A tryptophan on a helix, next to a strand that a binder can pair with, is the landmark of this site on a DUF7683 domain-containing protein from Mucilaginibacter. The binder is a 116-residue nanobody. Every structure here is predicted, and every change in binding is a computational model's judgement of those structures, not a measurement.

Target: MGKNKQPEWLKREIQYFNKADESLAGEAELRPMELSILQNYFEADADDPIFDTYQLEPVDATFLKPYTTLEFDFDKYDYWLAAYTNNWEQTKRDKGFMGEYPLPKQ

Starting nanobody: EVQLVESGGGLVQPGRSLTLSCAASGFIFSLVEMGWYRQAPGKQRELVAAIYQGLRAYADSVKGRFTISRDNAKNSIYLQMNSLRPEDTALYYCAAGDRATNTFYWGQGTQVTVSS

Folding the sequences together gives this model.
């Protein structure tokens, strides 16, 4: 079927953490990417939306360079590719999530 | 049957950090959306953060300060709350949705109080 492509609510970012204490050091949003480019790079199936987090290595920074102005320093930080939505209501509709969670039964 | 058990709440000063944990059982973890909601006295329950198969959502008021994460091996989600403010004071609930059965579950909540 393959009908649901590149939803507008989907954003991708790089999160980076201090190696010294594993605290979050920052986040950088990636420029828009074609999903197929990301699927090919990670050797994922054509129906994989690439929502999981991926720890990045220096070779991955080279791949991501067209999509970010972030300057990588792998001696100081660990970097992770992550996905988020900027429109939870539309995401719930598109992915078939339930609406507002029902209150607990008594 | 599904159980959600929250922990990690407490009283903290503004600017400090807390980590909430929610251990889940009784469902297939990969099919479930999970999240954190909060309710302050006299206010409606609101989404704080959600995660579904790695995709994350955050309320605007917490993006950049709170981070949701998921550990499938421990069947748990976490909420790392940094730079806490008095307006973050609320009862925080873990919630899970099972899309296969169209059913949602709530924990009993853990209190977070941010006060001088």
């Amino acid at each position: 079927m393959g009908k649901n492509k590149q939803p507008e609510w989907l954003k991708r970012e790089i999160q980076y953490f201090n190696k010294a204490d594993e605290s979050l050091a920052g986040e950088a949003e990636l420029r828009p990417m074609e999903l197929s480019i990301l699927q090919n790079y990670f050797e994922a199936d054509a129906d994989d939306p690439i929502f999981d987090t991926y720890q990045l290595e220096p070779v991955d920074a080279t791949f991501l360079k067209p999509y970010t102005t972030l300057e990588f320093d792998f001696d100081k930080y660990d970097y992770w590719l992550a996905a988020y939505t900027n429109n939870w209501e539309q995401t719930k509709r598109d992915k078939g999530f339930m609406g507002e969670y029902p209150l607990p039964k008594q | 049957e599904v159980q959600l058990v929250e922990s990690g709440g407490g009283l903290v000063q503004p600017g400090r950090s807390l980590t909430l944990s929610c251990a889940a059982s009784g469902f297939i973890f990969s099919l479930v959306e999970m999240g954190w909601y909060r309710q302050a006295p006299g206010k409606q329950r609101e989404l704080v953060a959600a995660i579904y198969q790695g995709l994350r959502a955050y309320a605007d008021s917490v993006k950049g300060r709170f981070t949701i994460s998921r550990d499938n091996a421990k069947n748990s989600i976490y909420l790392q709350m940094n730079s806490l403010r008095p307006e973050d004071t609320a009862l925080y609930y873990c919630a899970a949705g099972d899309r296969a059965t169209n059913t949602f579950y709530w924990g009993q909540g853990t209190q977070v109080t941010v006060s001088s």

Numbering runs sequentially along each chain, not by an antibody scheme. At the start, binder Leu47, Ala50 and Ala57 gather around that tryptophan, Trp88, while the CDR2 backbone pairs with target Ala83 and Thr85.

The first candidate, p.Ala57Glu in CDR2, may render the binder far less potent at binding the target. Alanine rests against target Trp88, whereas the glutamate version finds no reliable pose. A longer, charged side chain probably fits poorly against the ring.

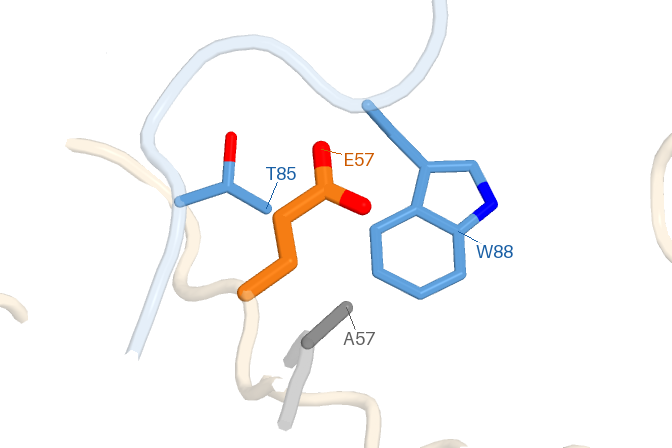
Binder p.Ala57Glu beside target Thr85 and Trp88, with the old side chain gray, the new one orange and target residues blue. These views use one predicted model apiece and draw its polar contacts as dashes; the text follows the consensus of the predictions, so the two can differ.

Nearby, p.Gly54Phe appears to have essentially no effect on predicted binding. Glycine only grazes target Phe51, Asp52 and Ala83. The new ring lies against the first two, but the added contact brings no evident benefit, and glycine stays.

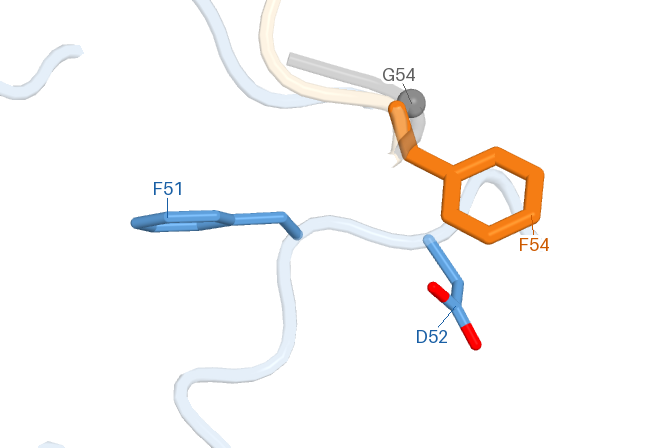
Binder p.Gly54Phe with target Phe51 and Asp52.

Applied to the same loop, p.Leu55Tyr yields a much looser binder in the model. Leucine nestles among target Trp9, Phe51, Ala83 and Tyr84. Tyrosine leaves no dependable pose, suggesting that this hydrophobic pocket does not welcome a bulky ring.

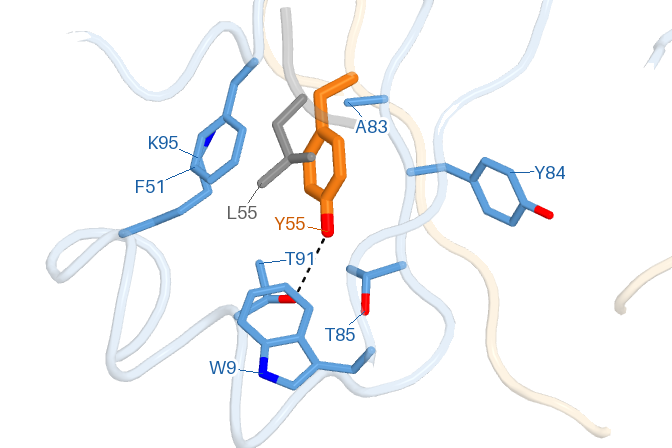
Binder p.Leu55Tyr among target Trp9, Phe51, Ala83 and Tyr84.

The modelled interface for p.Phe104Arg, in CDR3, is likely better than that of the running best, and the mutation is kept. Locally this is surprising: phenylalanine's packing against target Met98, Tyr101 and Pro102 gives way to a positive charge near the like-charged target Lys92. But the pose shifts. Binder Glu33 now hydrogen-bonds to target Trp88, binder Leu55 reaches the same ring, and binder Arg99 gains a bond to target Thr91, which together may outweigh the cost.

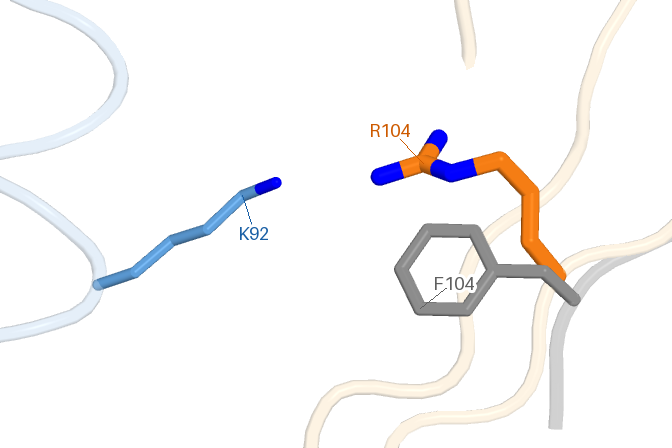
Binder p.Phe104Arg near target Lys92, with the old binder laid onto the new pose.

Also in CDR3, p.Arg99Lys may make the binder less potent than the running best. Both side chains lean on target Lys92, but only arginine hydrogen-bonds to the backbone and side chain of target Thr91. Its branched head apparently offers something that charge alone does not.

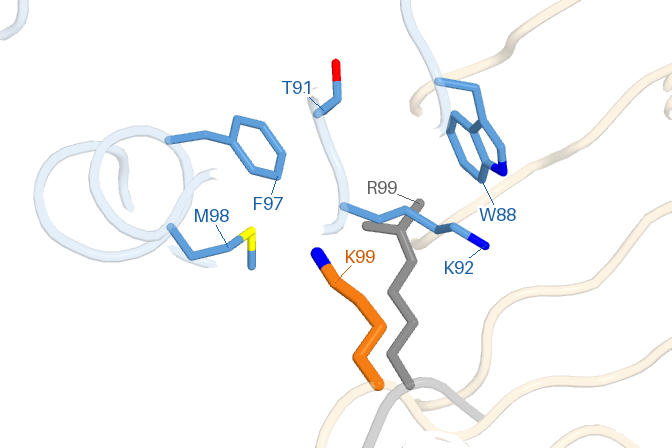
Binder p.Arg99Lys with target Trp88, Thr91 and Lys92.

Back in CDR2, p.Arg56Thr appears to leave computed binding about the same. The backbone bonds to target Ala83 and Thr85 survive. Neighbouring binder residues gain contacts with target Phe51 and Asp52, while binder Lys63 loses its salt bridges to target Glu13 and Glu27 and its packing on Tyr84. The trade seems even, and arginine stays.

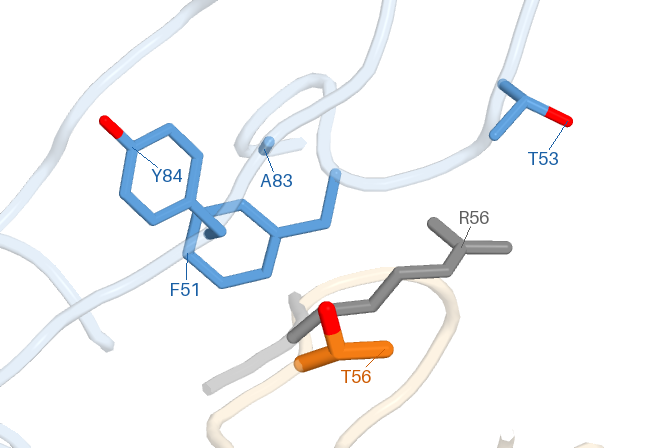
Binder p.Arg56Thr with target Phe51, Thr53, Ala83 and Tyr84.

The mutation p.Leu55Phe is predicted to yield a far looser binder. Phenylalanine keeps most of leucine's partners, trading target Phe97 for Leu10, and binder Tyr58 and Asp60 even add hydrogen bonds. These contacts don't explain the drop, though a rigid ring may suit the pocket less well than a branched chain.

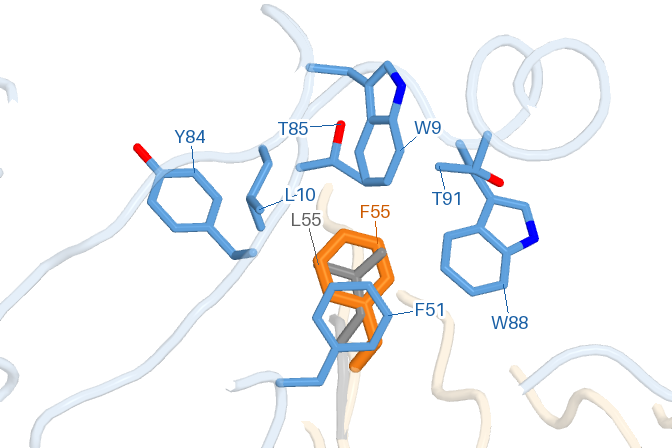
Binder p.Leu55Phe among target Trp9, Leu10, Phe51 and Tyr84.

With p.Gly97Ala in CDR3, the computed interface is likely better than that of the running best, so alanine is carried forward. Neither residue holds a steady contact with the target in this comparison. Alanine might stiffen the loop, since it allows fewer backbone conformations than glycine.

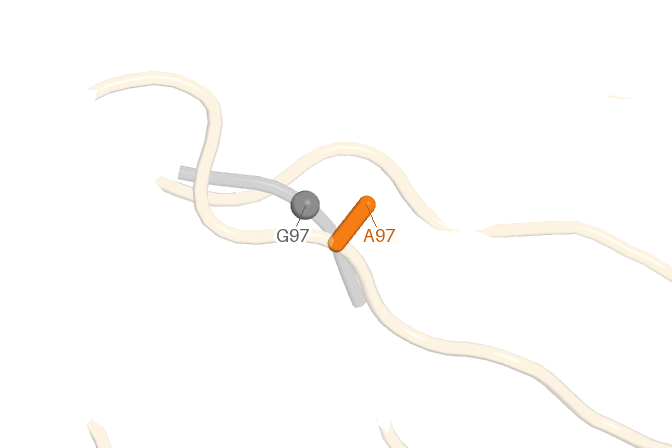
Binder p.Gly97Ala, with no target residue close enough to draw.

In CDR2, p.Gln53Val may render the binder less potent in the model. Valine settles against target Phe51, which glutamine only brushes. However, binder Tyr52 moves from target Trp88 toward Phe51 and Met98, and binder Arg99 loses a bond to target Thr91 and its packing on Lys92. The local gain may not cover that rearrangement.

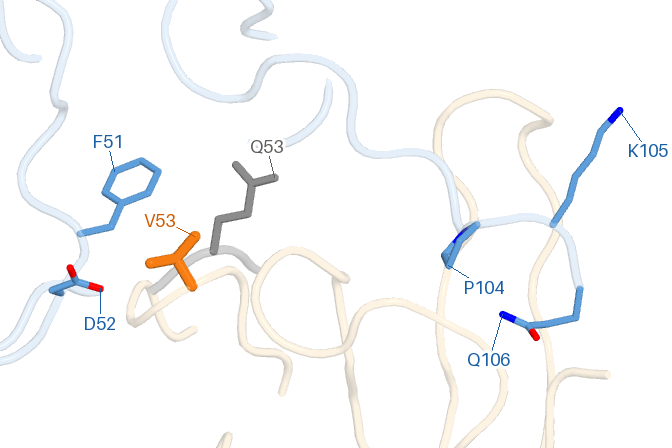
Binder p.Gln53Val with target Phe51, Asp52 and Pro104.

At the base of CDR2, p.Ile51Leu appears to impair predicted binding. Either isomer only skims target Trp88. Binder Glu33 gains a salt bridge to target Lys92 as binder Arg99 loses its packing there, so any cause is probably indirect.

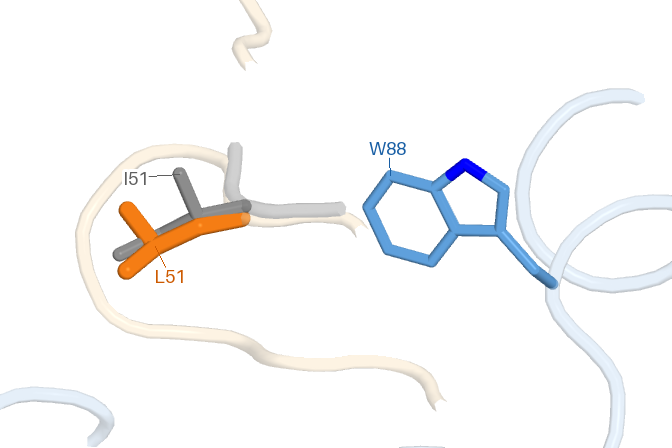
Binder p.Ile51Leu near target Trp88.

The pair p.Ile28Thr/p.Arg56Gln is expected to yield a tighter binder, and both mutations are kept. Binder position 28, in CDR1, has no lasting target contact before or after. Binder Gln56 preserves the backbone pairing and the packing on target Tyr84, and adds a hydrogen bond to target Gln15. Elsewhere, binder Gln53 meets target Phe51, while binder Arg99 loses contacts with target Thr91 and Lys92. This candidate alone cannot divide the credit.

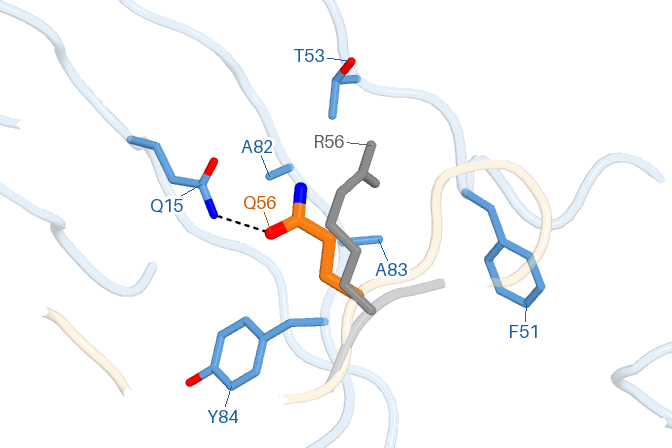
Binder p.Arg56Gln with target Gln15, Ala83 and Tyr84.

The modelled interface for p.Tyr52Leu/p.Gln56Met is likely far worse than that of the running best. Binder Tyr52, in CDR2, touches target Phe51 and Met98 and hydrogen-bonds to the latter's backbone, whereas leucine turns to target Trp88 and Pro102. Methionine gives up target Gln15 and Tyr84, and binder Gln80 loses its bond to the backbone of target Glu22. Either mutation could contribute.

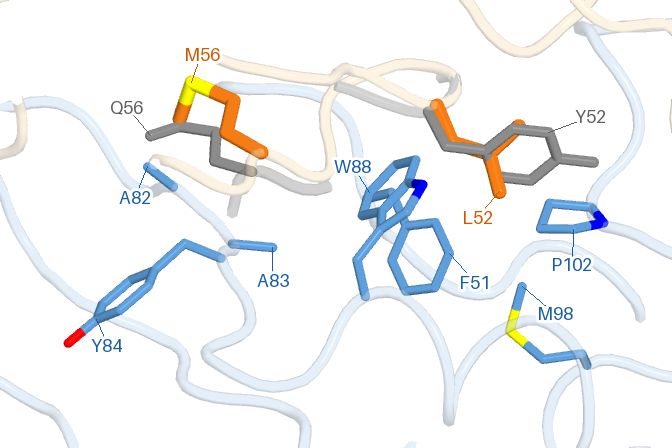
Binder p.Tyr52Leu/p.Gln56Met with target Phe51, Tyr84, Trp88 and Met98.

On its own, p.Gln56Met may leave the binder less potent, by the model's estimate. Backbone pairing persists, but methionine has no amide to bond with target Gln15, and the packing on target Tyr84 goes too. The milder loss suggests that replacing binder Tyr52 adds harm in the double mutant.

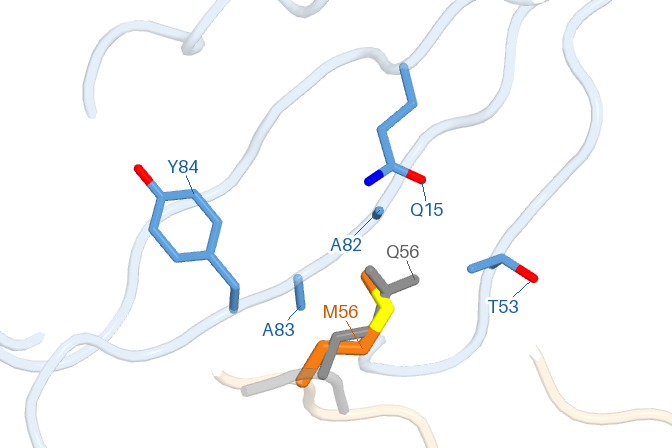
Binder p.Gln56Met with target Gln15, Ala83 and Tyr84.

The combination p.Tyr52Trp/p.Asn102Lys appears to impair computed binding. The pose shifts, and tryptophan keeps target Phe51 but loses both the packing and the bond at Met98. In CDR3, asparagine's faint touch on target Pro104 and Lys105 gives way to a lysine with no stable partner. The two effects cannot be separated.

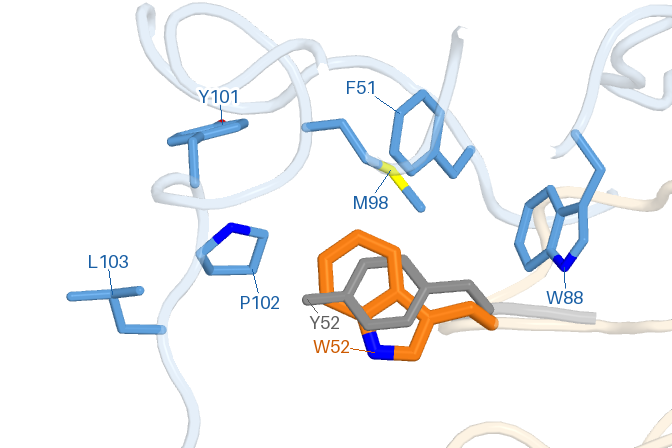
Binder p.Tyr52Trp with target Phe51, Trp88 and Met98.

The reversion p.Gln56Arg yields a far looser binder in the prediction. Arginine retains the backbone bond to target Thr85 but loses Ala83, Gln15 and Tyr84. Because binder Thr28 is still present, this points to glutamine as the useful half of p.Ile28Thr/p.Arg56Gln.

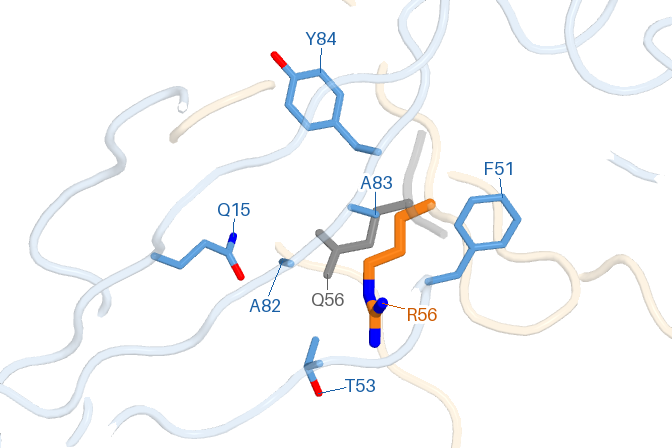
Binder p.Gln56Arg with target Gln15, Ala83 and Tyr84.

For p.Leu55Trp, the predicted interface is likely far worse than that of the running best. Leucine by now contacts target Trp9, Phe51, Ala83, Tyr84, Thr85 and Met98, while tryptophan produces no trustworthy pose. As with tyrosine and phenylalanine, the ring is probably too large or awkwardly shaped.

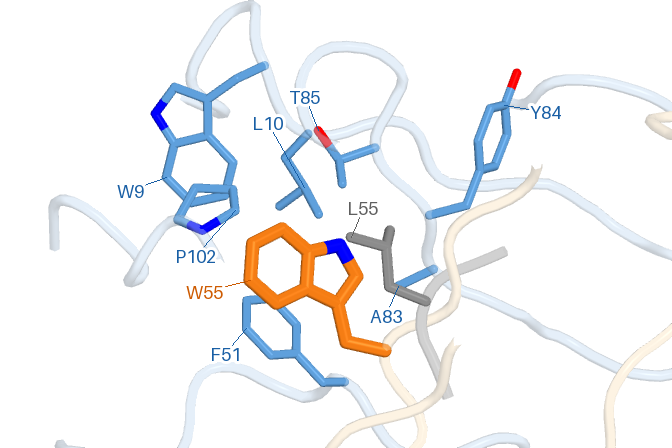
Binder p.Leu55Trp among target Trp9, Phe51, Ala83 and Tyr84.

The best design overall carries p.Ile28Thr/p.Arg56Gln/p.Gly97Ala/p.Phe104Arg. It is predicted to bind far better than the start, with a confidently modelled interface.

Final nanobody: EVQLVESGGGLVQPGRSLTLSCAASGFTFSLVEMGWYRQAPGKQRELVAAIYQGLQAYADSVKGRFTISRDNAKNSIYLQMNSLRPEDTALYYCAAADRATNTRYWGQGTQVTVSS

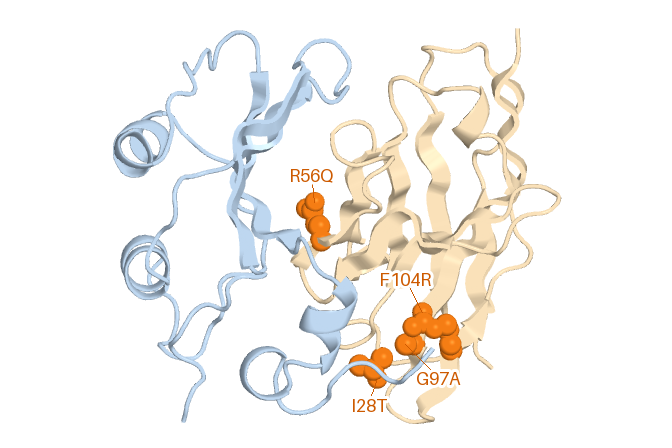
The whole final complex, with the target pale blue, the binder pale orange and the side chains that differ from the start as orange spheres.

For this target, the predictions favor an interface built on the binder's CDR2. They prefer leucine at 55 for the pocket around target Trp9 and Phe51, and glutamine at 56 to reach target Gln15 while its backbone pairs with Ala83 and Thr85. A small alanine at binder position 57 joins Glu33, Leu47 and Ala50 around target Trp88, and tyrosine at 52 supplies both packing and a hydrogen bond at target Met98. Binder Ile51 and Gln53 fare better than the replacements tried, and framework Lys63 and Gln80 add polar contacts.

In the binder's CDR3, the predictions favor Arg104, which comes with a shifted pose, along with Ala97 and Arg99, which end up against target Pro104 and Tyr101 respectively. They disfavor aromatic rings at binder position 55, glutamate at 57, and swaps that sacrifice side-chain hydrogen bonds. Extra hydrophobic contact with target Phe51, from binder position 53 or 54, brings no predicted gain by itself.